Engineer: The target is the Type II secretion system protein GspG C-terminal domain-containing protein from Pseudoalteromonas.

Target sequence: MFILLVGSLSLVFCYFDKHSKCIIESDTATVKQISHALYIYHKQLGHDLEKLSSLQLLVDMHPALLYQVPLDKWNSPFEYRFISHSPLTFMIFSSGSVNENQVFTFYIFKETHNGLTMTMVES

Starting minibinder: NELTEKFIDAFIETLQEFAANGVPLRDLYRLLLGTPADDRDPEIQRLRERMIEELAKRTGISVEEARELKEQIRSLDQ

In silico complex, binder last:
């Protein structure tokens, strides 16, 4: 009984007192959506990720792979950077995680035999 | 291929280690994604050399080889 109540309070605590962590965790789903679009662009459609200059091209192509360039919770657009062809490796990041510190979070995606793996780099 | 999975793994691990050891994420951003002015900042240059040395150590290649491979991970000065 007591353990279940503590579990519920932890969820509420995360929402109110660790706002930046909860925002980062919410952004993870968005970042994974972007990574899926990039993977389709390259693996299924045969396009070169190194030559992709911005995520806006994924919105502007036909058929579009993204409805819009997503914004983080501080209304800064996510950005993309290519790292390597083999293994396929790229980075997604945002610049507006925390106003006072401008904390950046890097999401590095690397292809393995089991698909894309995500590594989050944060303090 | 010029960049190996071993080198890419070392790159990711080094970034995680730097962040875990208190290197501010904005300094890592400036190292990876910053302007030409950031590249001339002595603090960023020292951080770059630390990263190159760590990459060489983790992969067993020379510092010069690690520097060349790190340059292939594009500095995202756009």
């Amino acid at each position: 009984m007591f353990i279940l109540l503590v579990g519920s309070l932890s969820l509420v605590f995360c929402y109110f007192d660790k706002h930046s962590k909860c925002i980062i965790e919410s952004d993870t789903a968005t970042v994974k959506q972007i990574s899926h679009a990039l993977y389709i662009y390259h693996k299924q459609l045969g396009h070169d990720l190194e030559k992709l200059s911005s995520l806006q091209l994924l919105v502007d192509m036909h058929p579009a792979l993204l409805y819009q360039v997503p914004l983080d919770k501080w209304n800064s657009p996510f950005e993309y950077r290519f790292i390597s062809h083999s293994p396929l490796t790229f980075m997604i990041f945002s610049s507006g995680s925390v106003n006072e510190n401008q904390v950046f979070t890097f999401y590095i995606f690397k292809e393995t035999h089991n698909g894309l793996t995500m590594t989050m780099v944060e303090s | 291929n010029e960049l190996t999975e071993k080198f890419i793994d070392a790159f990711i691990e080094t970034l995680q280690e730097f962040a875990a050891n208190g290197v501010p994420l904005r300094d890592l951003y400036r190292l990876l994604l910053g302007t030409p002015a950031d590249d001339r900042d002595p603090e960023i240059q020292r951080l770059r050399e630390r990263m190159i040395e760590e990459l060489a150590k983790r992969t067993g290649i020379s510092v010069e080889e690690a520097r060349e491979l790190k340059e292939q991970i594009r500095s995202l000065d756009q």

Analyst: The structures and binding effects here, however plausible, are all computed rather than measured.

Engineer: Does R26K, in the binder's helix 2, make it bind the target better?

Analyst: No, predicted binding stays about the same. Arginine and lysine are both long and positively charged, and either rests against target F104. The starting sequence remains the working design.

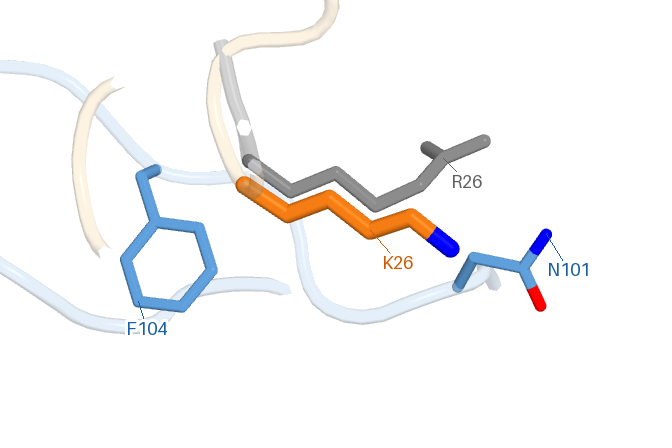
R26K near target N101 and F104, with the old side chain gray, the new one orange and target residues blue. Each close-up shows one of several predicted models, with close polar atoms joined by dashes; the text counts only contacts that most of the models share.

Engineer: Does L76E, in helix 5, compromise recognition of the target?

Analyst: Yes, predicted recognition suffers badly. Leucine lies against target R81, whereas the mutant cannot be placed reliably on the target. Glutamate might seem a good partner for arginine, but another negative charge beside binder D77 may be unfavorable. Leucine stays.

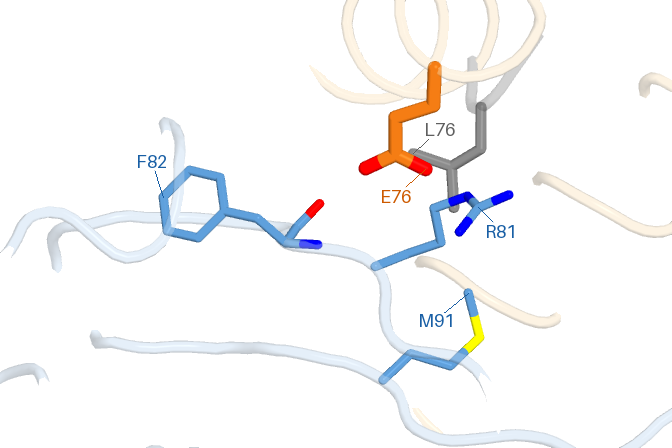
L76E laid onto the working design's pose, with target R81, F82 and M91.

Engineer: With I12S in helix 1, would the binder hold on more firmly?

Analyst: No, far less firmly in the prediction. Isoleucine sits against target I108 and T119, while serine only grazes I108. A small polar side chain probably leaves this patch underfilled, and a new contact between binder L25 and target S123 does not compensate.

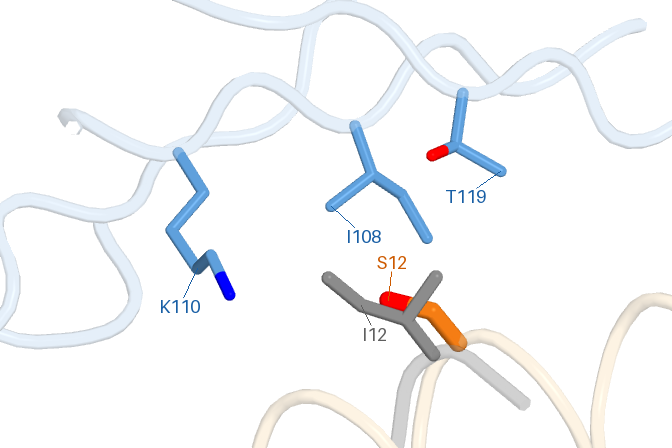
I12S with target I108, K110 and T119.

Engineer: Does L25M, in helix 2, improve binding?

Analyst: Yes, predicted binding goes up. Methionine keeps leucine's contacts with target F104, V121 and E122 and adds F106 and S123. Its longer, flexible chain seems to fit this partly aromatic surface better. Binder A19 also gains target S123 and binder L32 gains target F106, while binder R26 and I73 lose their packing. L25M joins the working design.

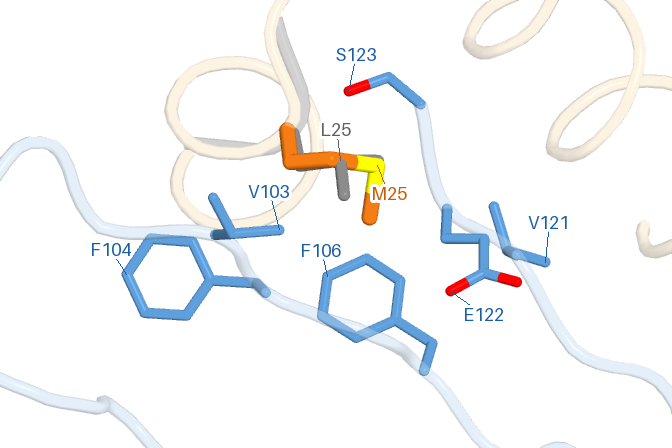
L25M with target F104, F106, V121, E122 and S123.

Engineer: Does Y29M, one turn along that helix, compromise recognition?

Analyst: Yes, recognition is predicted to weaken. Tyrosine touches target F93, F104 and F106, and methionine loses F104. Binder A19 also loses target S123. A broad ring probably spans these aromatic residues better than a thin chain, so tyrosine stays.

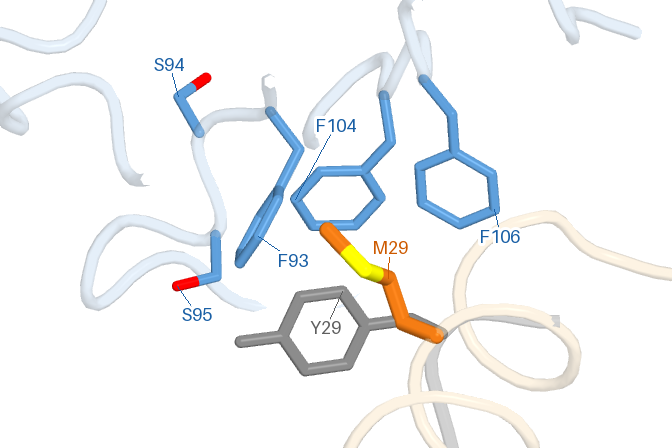
Y29M with target F93, F104 and F106.

Engineer: Would I12T give the binder a firmer hold?

Analyst: No, the modelled hold is less firm. Threonine still reaches target I108 and T119, but swaps some hydrocarbon for a hydroxyl. Elsewhere, contacts with target P87 and S123 disappear, though binder R74 gains a salt bridge to target E50. Together with serine, this suggests that position 12 needs nonpolar bulk.

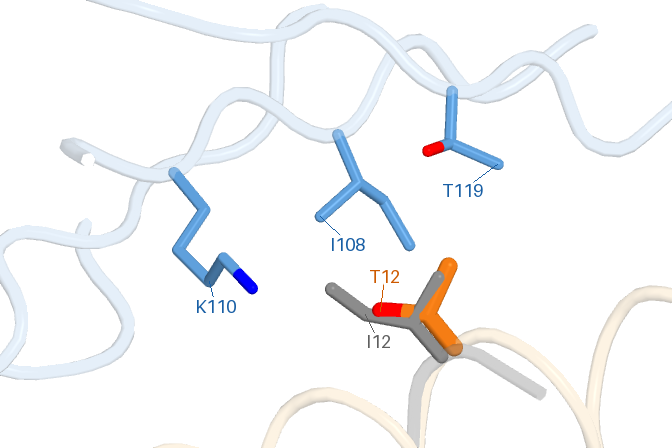
I12T with target I108, K110 and T119.

Engineer: Does I73H, in helix 5, make it bind better?

Analyst: No, computed binding is about the same. Isoleucine only brushes target I83. Histidine settles against target S84, while binder I8 loses target K110. The position appears peripheral, and the mutation is not carried forward.

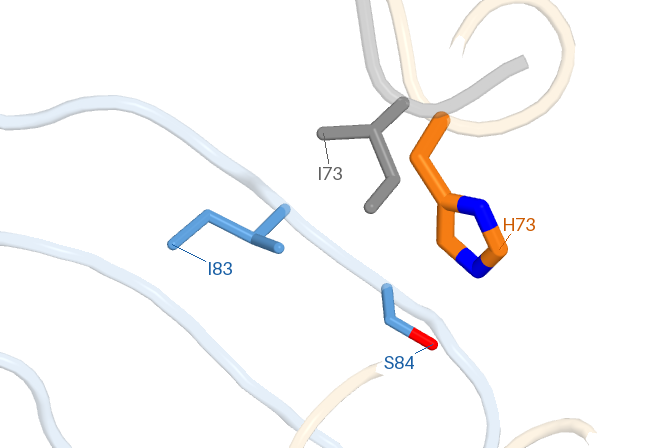
I73H with target I83 and S84.

Engineer: Does M25I compromise recognition?

Analyst: Yes, predicted recognition declines. Isoleucine keeps target F104 and E122 but gives up F106, V121 and S123, and binder A19 loses S123 too. Like the earlier leucine, it is branched and shorter than methionine, so reach and shape seem to matter beyond hydrophobicity. Methionine stays.

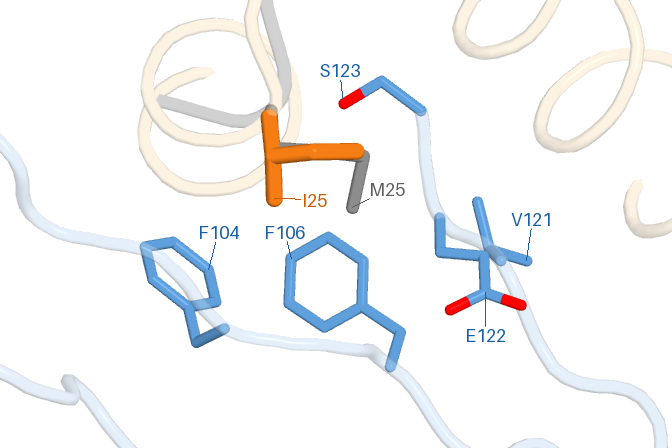
M25I with target F104, F106, V121, E122 and S123.

Engineer: With D9P in helix 1, would the binder hold on more firmly?

Analyst: No, it is expected to hold far less firmly. Aspartate forms a salt bridge with target K110, and the mutant has no dependable bound arrangement. Proline removes the charge and can also distort a helix, and this mutant cannot separate those effects.

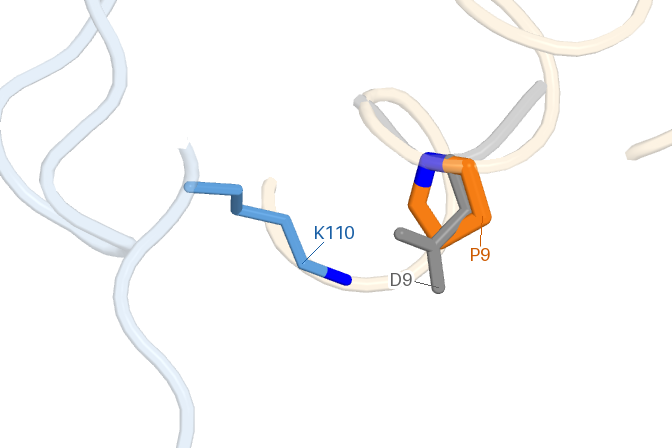
D9P laid onto the working design's pose, with target K110.

Engineer: Does D77M, in helix 5, make it bind better?

Analyst: Yes, predicted binding improves. Aspartate forms a salt bridge with target R81. Methionine gives that up but lies against target R81, I83 and M91, while its backbone hydrogen-bonds to R81 and to the backbone of target F82. Nearby, binder L76 gains target I83 and binder L33 loses target M91. The added packing and hydrogen bonds plausibly outweigh the lost charge pair. D77M joins L25M in the working design.

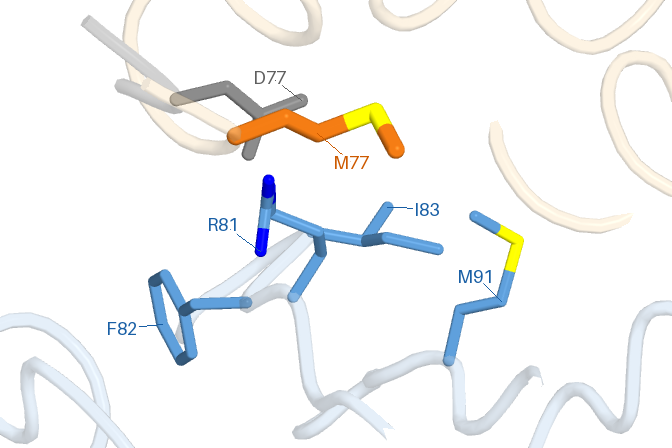
D77M with target R81, F82, I83 and M91.

Engineer: Does V23L, in a binder loop, compromise recognition?

Analyst: No, predicted recognition is essentially unaffected. Valine scarcely reaches target S123, while the mutant makes a backbone hydrogen bond to it. Binder L28 meanwhile loses target F106. With no clear net benefit, valine stays.

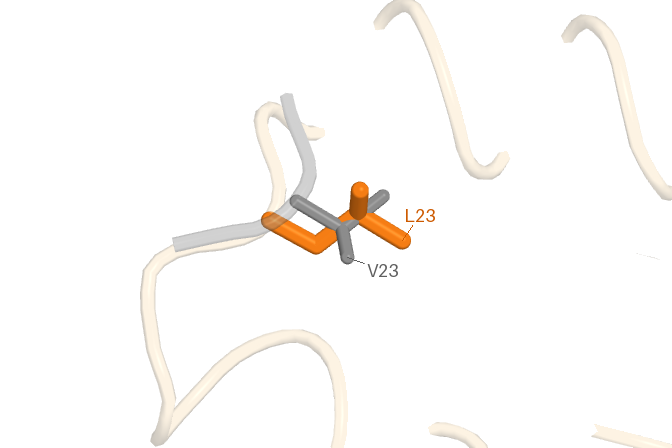
V23L, with no target residue close enough to be drawn.

Engineer: Would D9Q give a firmer hold?

Analyst: No, the predicted hold is far weaker, with no trustworthy placement on the target. Glutamine suits helices but cannot form aspartate's salt bridge with target K110. Since both glutamine and proline fare so poorly, the lost negative charge is the likeliest shared cause.

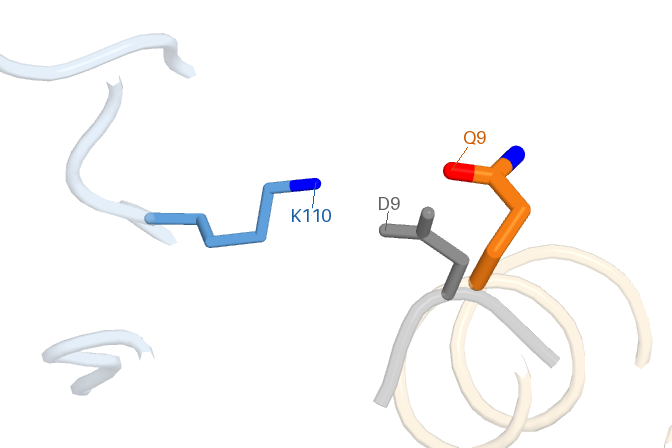
D9Q laid onto the working design's pose, with target K110.

Engineer: Does L76N improve binding?

Analyst: No, modelled binding stays about level. Leucine now touches target E50, F82 and I83. Asparagine keeps the latter two and hydrogen-bonds to the backbone of I83. A neutral polar residue is thus tolerated, hinting that glutamate's problem is charge, although that mutant lacks both methionines. Leucine stays.

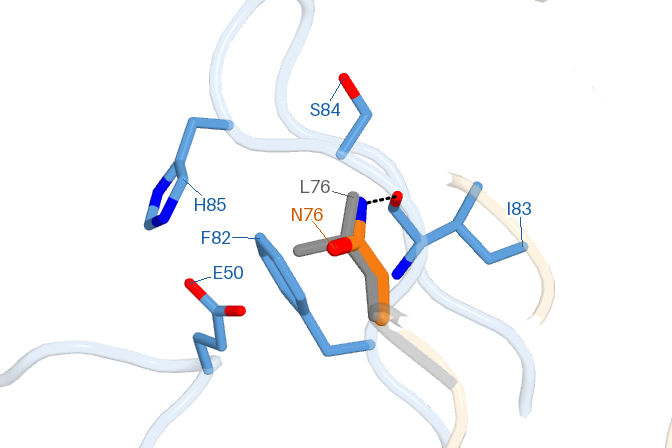
L76N with target E50, F82 and I83.

Engineer: Does V23T compromise recognition?

Analyst: No, computed recognition hardly changes. Threonine also turns the marginal contact with target S123 into a backbone hydrogen bond, while binder M25 loses target T105 and binder M77 loses target M91. The working design is unchanged.

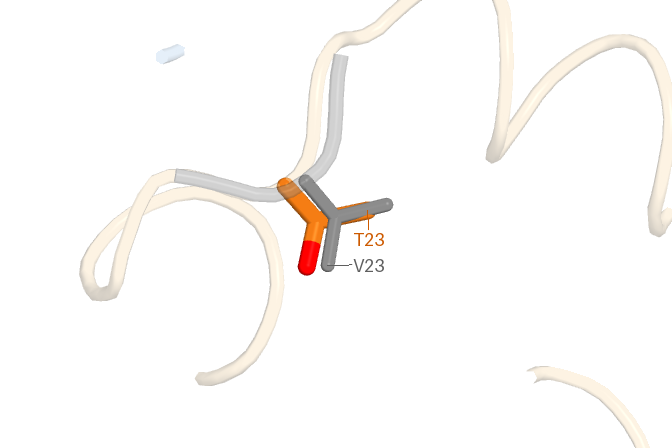
V23T, with no target residue close enough to be drawn.

Engineer: With V23S, would the binder hold on more firmly?

Analyst: No, about as firmly as before in the prediction. The backbone hydrogen bond to target S123 appears again, and binder M25 gains contact with that residue. Three different replacements make this bond without benefit, so it probably contributes little. Valine stays.

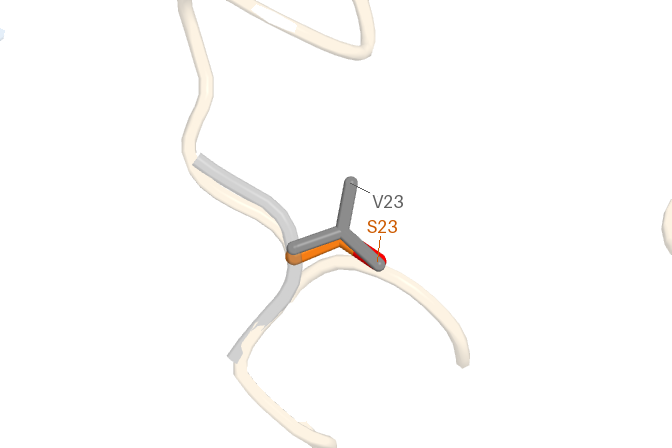
V23S, with no target residue close enough to be drawn.

Engineer: Does T4G, in the loop before helix 1, make it bind better?

Analyst: No, predicted binding is much the same. Threonine only skims target P87, and glycine skims S86 and P87, so the side chain seems dispensable. Binder F11 gains target I83 while binder M25 loses target T105. The mutation is not kept.

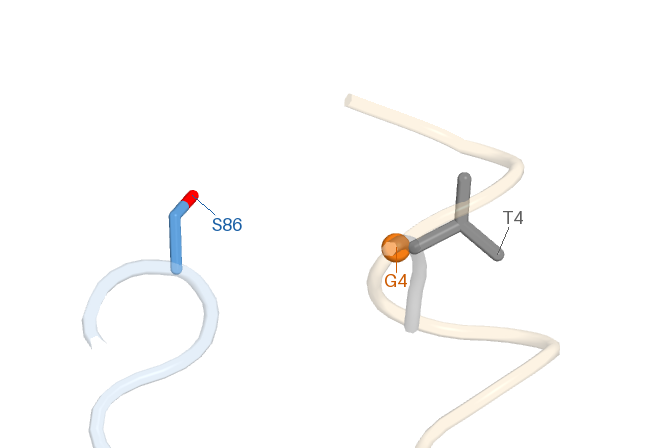
T4G with target S86.

Engineer: Does L76F compromise recognition?

Analyst: No, recognition is predicted to stay about the same. Phenylalanine keeps target E50, F82 and I83 and extends to S84 and H85. Binder I73 gains target I83, but contacts with target E122 and T105 are lost elsewhere, perhaps offsetting the wider reach. Leucine stays.

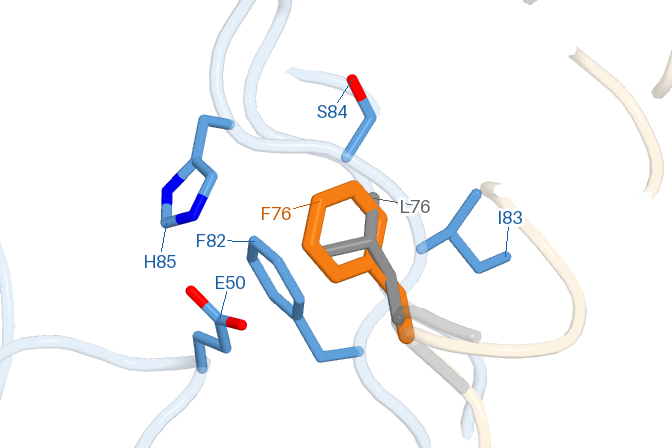
L76F with target E50, F82, I83, S84 and H85.

Engineer: Which design comes out best overall?

Analyst: L25M+D77M, which has a confidently modelled interface and is predicted to bind far better than the start.

Its sequence: NELTEKFIDAFIETLQEFAANGVPMRDLYRLLLGTPADDRDPEIQRLRERMIEELAKRTGISVEEARELKEQIRSLMQ

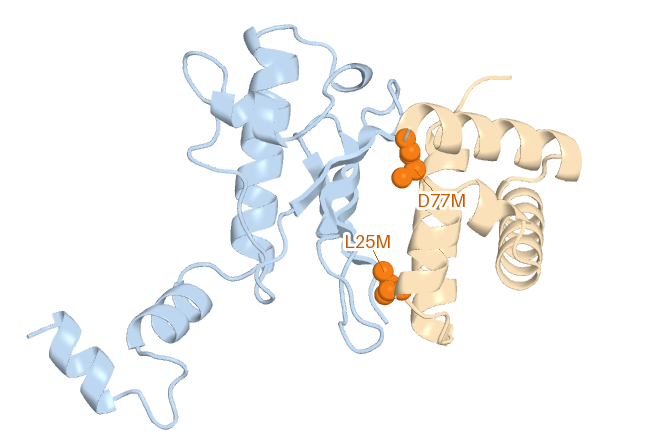
The whole L25M+D77M complex, with the target pale blue, the binder pale orange and the mutated side chains as orange spheres.

Engineer: What does this target want from a binder?

Analyst: On helix 1, the predictions favor a negative charge at binder position 9, facing target K110, and nonpolar bulk at 12, against target I108 and T119. On helix 2, they favor flexible methionine at 25 and an aromatic ring at 29, which together cover target F93, F104, F106 and V121. On helix 5, they favor methionine at 77, against target R81, I83 and M91, with its backbone bonded to target F82.

Binder positions 4, 23, 26 and 73 tolerate the replacements tried, as does 76 for neutral ones alongside M77, but extra contacts there bring no clear predicted gain. The predictions argue against removing the charge at 9, small polar residues at 12, shorter branched chains at 25, losing the ring at 29, and glutamate at 76, at least beside binder D77.